# Tuning a nanobody against a Streptomyces bulb-type lectin domain

The starting design was a 113-residue nanobody modelled against a bulb-type lectin domain-containing protein from Streptomyces. All structures and binding outcomes here are computer predictions, not measurements.

Target sequence: MTSKPKGKLMRTLMVGAAVLASLTLTTSAHAAAGSDHLNAGEALYPGQSISNETASGLTTLTMQDNGDLVLQASDGRVCWHSNTTTGFYAIYQSDDNFVVYDQGNHPVWASGTQGDGGDTTNVNMYGQVWVGEDEITGGYCVQ

Starting nanobody: QVQLQESGGGLVQAGGSLRLSCAASGNISSLGTMGWYRQAPGKEREFVAAINDDGSTNYADSVKGRFTISRDNAKNTVYLQMNSLKPEDTAVYYCASLADQYWGQGTQVTVSS

Modelled complex:
């Protein structure tokens, strides 16, 4: 199950009456963006990412403001990218396709995995991106 | 198959407010991310706002601070509250289910100066 995240990025529920005051700046920890996976219908908007800890540090898949969907190792090396310039959001669709759309909602990249099965798009602990049951990045994004 | 129906459009003076609604019907198991788009005459369709299942939102820069997207999952309805309207907000507004790429037929918003 190397593609299947364990869903543990929501490790801290900040509790307290003082959350309103002292700490707690934690509200964004609950979004699907910022975890290791997207469920069907969930999207990355510009600047948002999913990530997982690997042996060499955090590997991150980011929908960048420049229109590119990019997988990077902890040292910033680009391991894979959609090679798009007009992408706006990336979404894992209910048909099991992972698609980058522009601001006019035209597809500009797709994984082409529709119908292949699975229930998430994820970054696993080996720095691979899986769309459902298909590994799409062709290698290990570590170091 | 999901059907989306927008309502709440109309004519309003600049500085005014409108609230659009998007009711989803049909074979709904989960709507996923819902969005509002708009298209003015002679222009390309453009993103306005989106709301994810967890309630998190994203806005186009041109509407940030003036428009608020929200959802009521019990009613399968998404709303767009539009405040401080400007003539450049004049467009047909479309609701969309982005997970499945279903689109409504649109509702006209016209902002007079």

Numbering runs sequentially along each chain, without an antibody scheme.

The nanobody engaged the target with both loops and framework. Its F47, A50 and N58 gathered around target Y45, while T33 hydrogen-bonded to the backbone of target G41. In CDR3, L98 lay against target Y89, A99 and D100 bonded to target S94, and Q101 to target Y101 and N105. Framework residues Y37, R45, F47 and W103 held the target's Q103–N105 loop.

Replacements always refer to the binder, and each mutant was built on the baseline, the best design up to that point.

## 1. T33Q/D53W/A99S

T33 in CDR1 bonded to target G41, D53 in CDR2 had no stable partner, and A99 in CDR3 shared a backbone hydrogen bond with target S94. The predicted affinity showed a large improvement, making this the baseline.

Q33 kept the backbone pairing, bonded to target Y45 and packed against target Y45 and I91. S99 added a second bond to target S94, although D100 lost its own, and W53 found no partner. The new contacts may explain the gain, but no replacement can be credited individually.

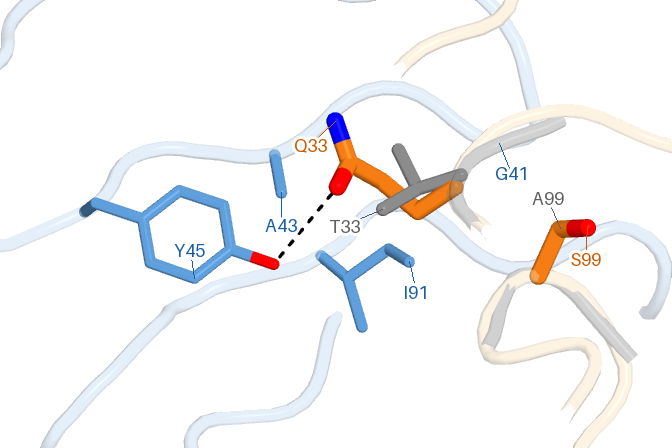
T33Q and A99S near target G41, A43, Y45 and I91, with the old binder overlaid on the new pose (old side chains gray, new orange, target blue). Throughout, dashed lines are the polar contacts of just the one model drawn; the description keeps to bonds found in a majority of the models.

## 2. A50L/T57W/Y59D

Of these CDR2 residues, only A50 touched the target, at Y45. The set was predicted to be highly detrimental to binding and was dropped.

No reliable pose emerged. Leucine may have been too bulky for the space beside target Y45, though the other replacements could have contributed.

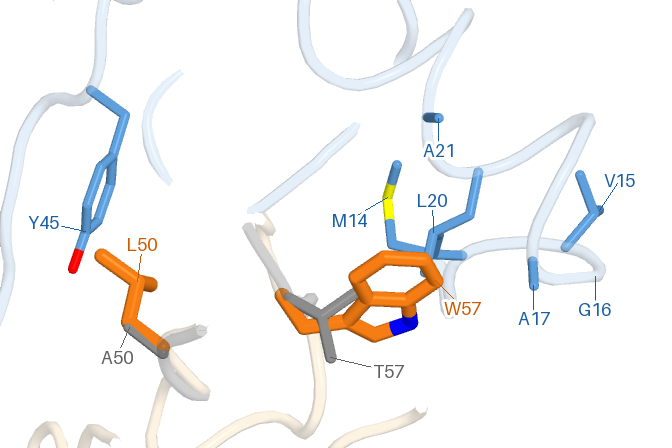
A50L and T57W overlaid on the earlier pose, with target M14–A17, L20, A21 and Y45.

## 3. D54V/G55M/Q101F

In CDR2, D54 grazed target A31 and G55 had no steady contact. In CDR3, Q101 bonded to target Y101 and N105. As I read the prediction, this was a major loss for binding.

The complex could not be placed confidently. Phenylalanine cannot make glutamine's side-chain hydrogen bonds, and losing G55 may also have strained CDR2.

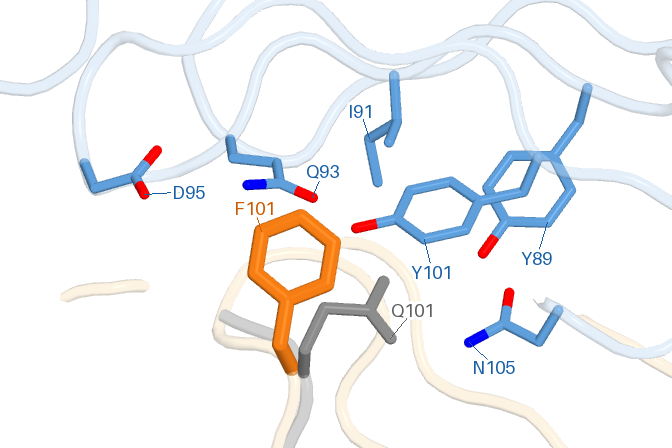
Q101F overlaid on the earlier pose, near target Y89, Q93, Y101 and N105.

## 4. D54G/S99I

D54 only brushed target A31, whereas S99 made two hydrogen bonds to target S94. With this pair in place, the modelled binder fell far short of the baseline.

Its pose was uncertain. Branched isoleucine might have disturbed the close backbone approach to target S94, or glycine might have loosened CDR2.

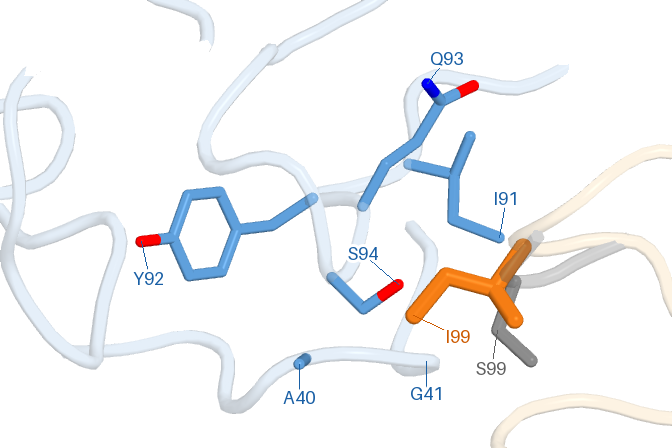
S99I beside target A40, G41 and I91–S94.

## 5. N52R/D54S/S56G

All three CDR2 residues lightly touched target A31, and N52 also skimmed target G41 and E42. The predictions suggested that this set hurt binding badly.

No dependable pose was found, and such faint original contacts do not explain why.

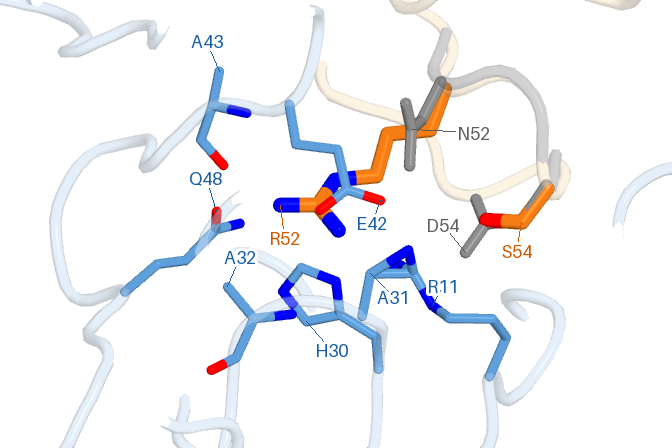
N52R and D54S overlaid on the earlier pose, near target H30–A32, E42, A43 and Q48.

## 6. Q33T/D54S/N58Y

Q33 contacted target G41, Y45 and I91, and D54 grazed target A31. N58 rested on target Y45 and bonded to target Q48. Predicted affinity improved, and this became the baseline.

The restored T33 bonded only to target G41, and S54 made no steady contact. Y58 spread across target Y45, P46 and F88. Aromatic rings pack well against proline and other rings, so this probably outweighed the lost contacts. Glutamine at 33 was evidently dispensable here.

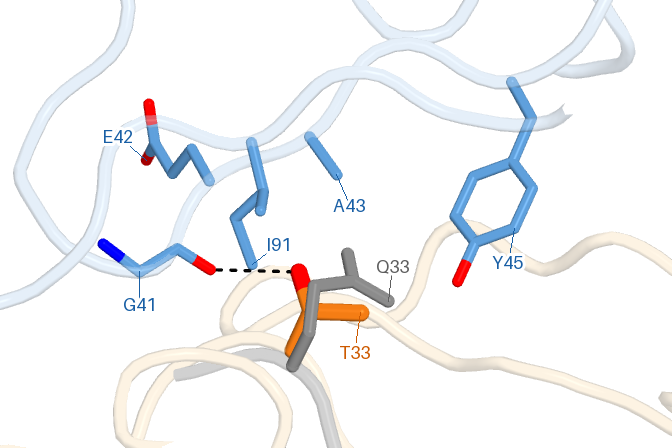
Q33T beside target G41–A43, Y45 and I91.

## 7. I28L/Y58A/S99A

I28 in CDR1 had no steady contact. Y58 covered target Y45, P46 and F88, and S99 met target G41 and S94. These replacements were predicted to weaken binding severely.

L28 stayed clear of the target and A99 kept serine's contacts, but A58 reached only target Y45. Losing the ring was the likeliest cause.

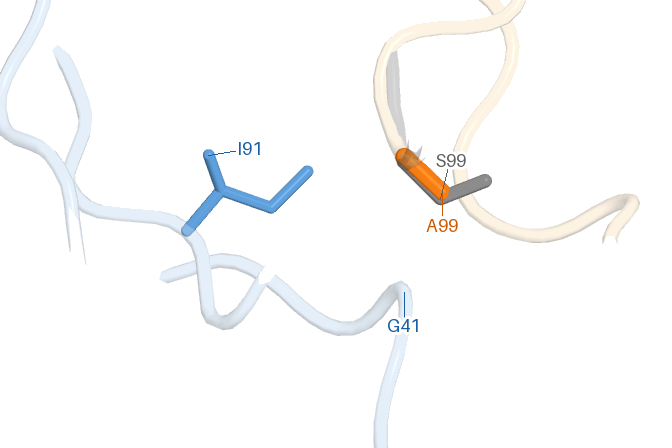
S99A next to target G41 and I91.

## 8. Y58L/L98E/D100G

Y58 lay across target Y45, P46 and F88. In CDR3, L98 packed against target Y89 and D100 hardly reached target S94. I took the computed result as a heavy loss for binding.

The pose was unresolved. Removing a ring and putting a charge in place of leucine could each have spoiled hydrophobic packing.

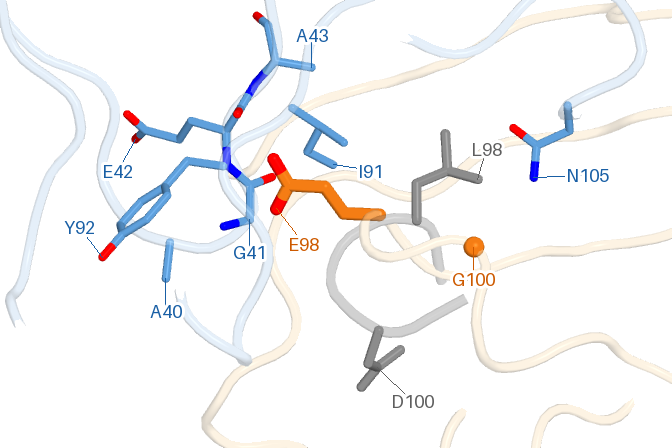
L98E and D100G overlaid on the earlier pose, with target A40–A43, I91, Y92 and N105.

## 9. T57Y/Y58L

T57 had no stable partner, while its neighbour Y58 covered the target's Y45/P46/F88 patch. With these replacements, the binder greatly underperformed the baseline in the model.

Y57 merely brushed target A29 and H30. L58 touched only target Y45, and binder F47 lost its packing on that residue. Hydrophobicity alone seemed insufficient at 58, and a ring one position earlier did not compensate.

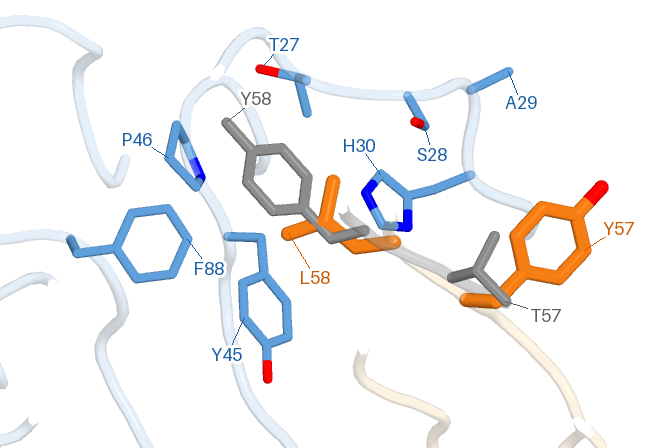
T57Y and Y58L with target T27–H30, Y45, P46 and F88.

## 10. Y58F/S99Y

Y58 sat on the same patch, and S99 touched target G41 and bonded twice to target S94. This pair appeared to hurt predicted binding and was not kept.

F58 preserved all of tyrosine's packing partners. Y99 packed against target A40, G41, Q93 and S94 but kept just one hydrogen bond, while binder T33 gained contact with target Y45. More packing did not help, perhaps because of the lost bond or the missing hydroxyl at 58.

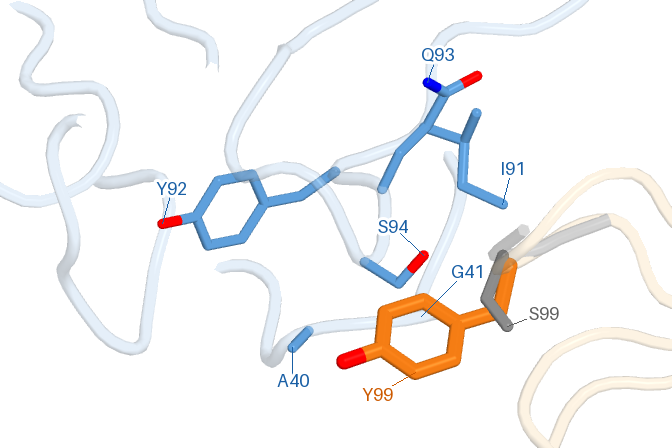
S99Y among target A40, G41 and I91–S94.

## 11. Y58R/L98I/S99G

Y58 packed on the target Y45 patch, L98 on target Y89, and S99 bonded to target S94. Predicted affinity declined steeply from the baseline.

No trustworthy pose resulted. With three contact sites changed, the cause could have been charge, altered branching or a looser CDR3.

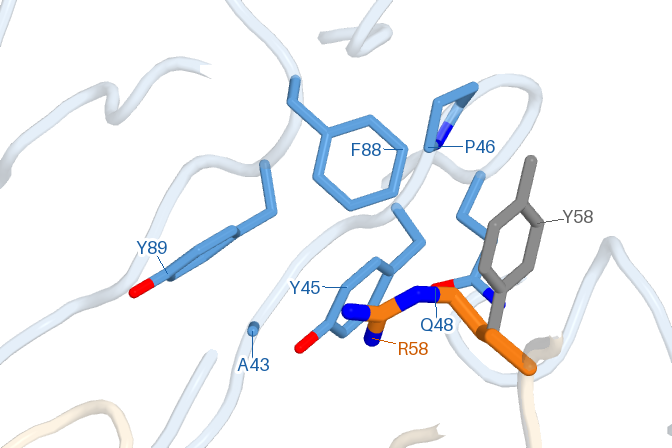
Y58R overlaid on the earlier pose, near target Y45, P46, Q48 and F88.

## 12. T33R/T57G

T33 bonded to the backbone of target G41, and T57 had no steady contact. Applied to this binder, the pair was predicted to be very damaging.

The binder had no well-defined placement. Threonine and glutamine had both fitted at 33, so arginine may have been too long or too charged, although glycine could also have unsettled CDR2.

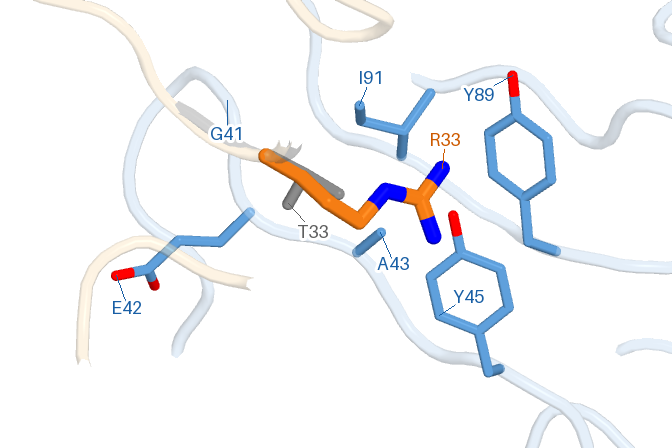
T33R overlaid on the earlier pose, by target G41–A43, Y45, Y89 and I91.

## 13. G32N/A50W/L98V

G32 in CDR1 skimmed target G41, A50 met target Y45, and L98 met target Y89. To my eye, the prediction was a large loss for binding.

The pose was unreliable. Tryptophan may have crowded target Y45, and valine may have been too short to reach target Y89.

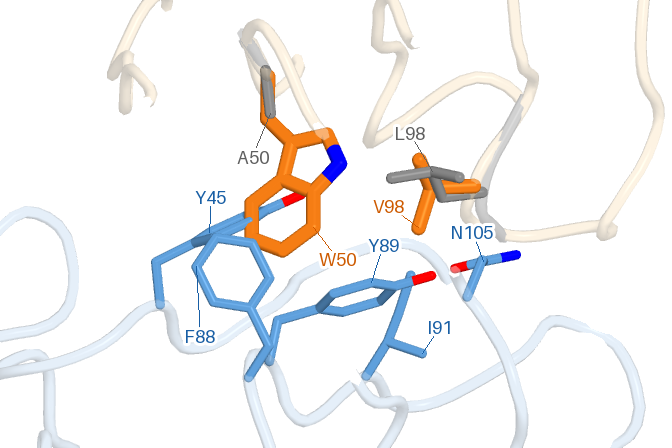
A50W and L98V overlaid on the earlier pose, with target Y45, F88, Y89 and I91.

## 14. N52S/S56W

Both CDR2 residues made only glancing contact with target A31. With these replacements, the binder outperformed the baseline in the model and took its place.

S52 had no steady partner and S99 lost its packing on target G41, but W56 settled against target Y45 and Q48. Its broad ring probably extended the patch already held by binder Y58, though it was not tested apart from N52S.

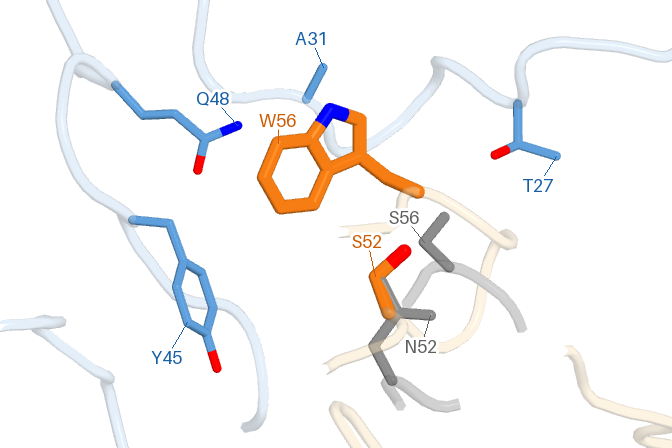
N52S and S56W near target T27, A31, Y45 and Q48.

## 15. A50L/Q101N

A50 touched target Y45. Q101 packed against target Y101 and, in this baseline, bonded to target Y89 and N105. The pair seemed to harm predicted binding greatly.

No convincing pose appeared, as with every mutant that enlarged A50. Asparagine, one carbon shorter than glutamine, may also have fallen short of its partners.

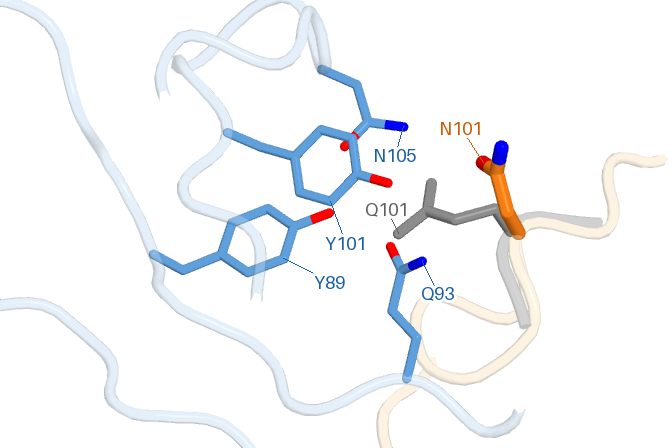
Q101N near target Y89, Q93, Y101 and N105.

## 16. S54R/Y58A/S99A

S54 had no steady contact, Y58 covered target Y45, P46 and F88, and S99 bonded twice to target S94. Computed affinity dropped sharply.

R54 only grazed target E42, A58 retained just target Y45, and A99 kept one bond. Binder W56 apparently could not make up for losing the ring at 58 along with that hydrogen bond.

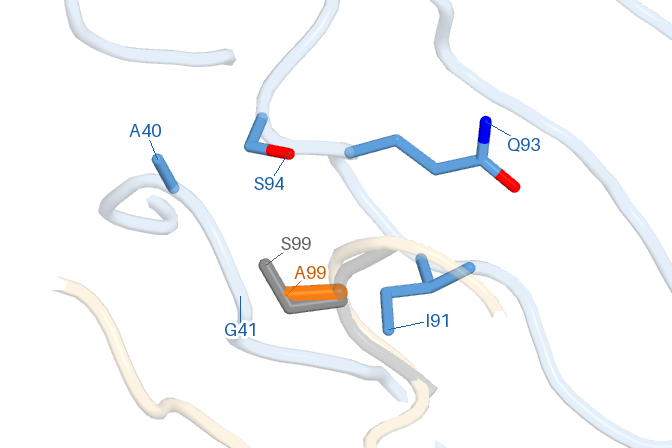
S99A beside target A40, G41, I91, Q93 and S94.

## 17. S99D/Q101L

S99 bonded to target S94, while Q101 bonded to target Y89 and N105 and lay against target Y101. The pair was predicted to be detrimental to binding.

D99 touched target G41 and still bonded to target S94, but without the backbone-to-backbone pairing. L101 packed on target Y101 and N105 with no hydrogen bonds. The pose shifted, breaking the bonds from binder R45 and F47 to target G104 and Q103 and pulling W56 off target Q48. The original CDR3 bonds probably helped align the whole interface.

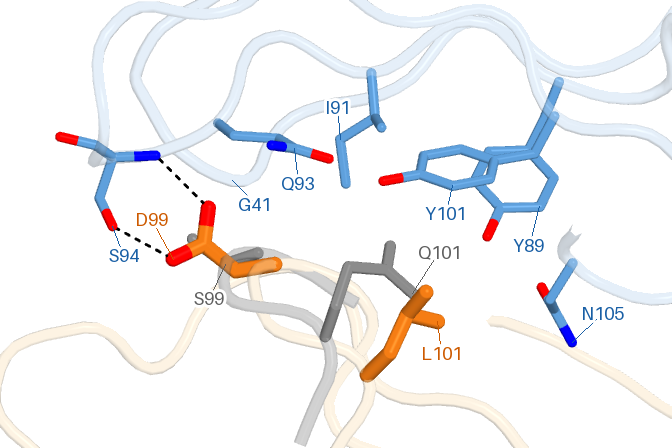
S99D and Q101L with target G41, Y89, S94, Y101 and N105.

## 18. G55P/L98F

G55 in CDR2 had no stable contact, and L98 packed against target Y89. I read the modelled outcome as a severe loss for binding.

P55 made no steady contact, F98 only brushed target Y45, Y89 and I91, and binder F47 lost its backbone bond to target Q103. The rigid ring may have fitted worse than leucine, or proline may have distorted CDR2.

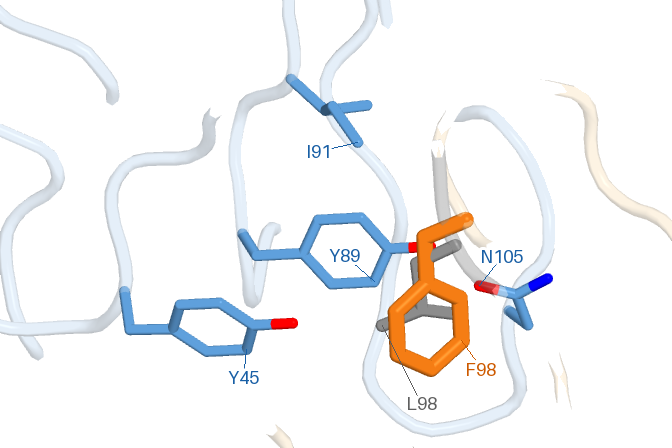
L98F near target Y45, Y89, I91 and N105.

## What this target wants

The best design was mutant 14, which carried N52S/D53W/D54S/S56W/N58Y/A99S relative to the start. It had a confidently modelled interface and far better predicted binding.

Final nanobody: QVQLQESGGGLVQAGGSLRLSCAASGNISSLGTMGWYRQAPGKEREFVAAISWSGWTYYADSVKGRFTISRDNAKNTVYLQMNSLKPEDTAVYYCASLSDQYWGQGTQVTVSS

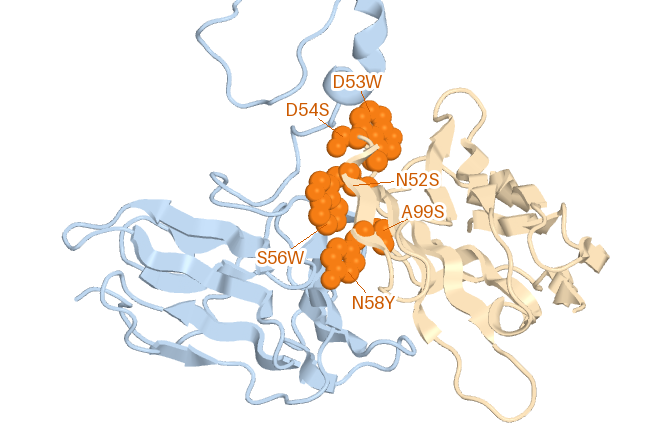
The whole final complex, with the target pale blue, the binder pale orange and side chains that differ from the start as orange spheres.

The predictions favored aromatic cover around target Y45: binder Y58 reaching target P46 and F88, W56 reaching target Q48, and F47 alongside a small A50. In CDR3, they favored leucine at 98 against target Y89, serine at 99 bonding to target S94, and glutamine at 101 bonding to target Y89 and N105. Binder T33 paired with target G41, and framework Y37, R45, F47 and W103 held the target's Q103–N105 loop. Binder positions 52–54 made no steady contact, so their role remained unclear.

The predictions disfavored non-aromatic replacements for Y58, bulk at 50 or 99, arginine at 33, and every substitute tried for L98 or Q101. Since replacements always came in groups, these are patterns across mutants rather than isolated effects.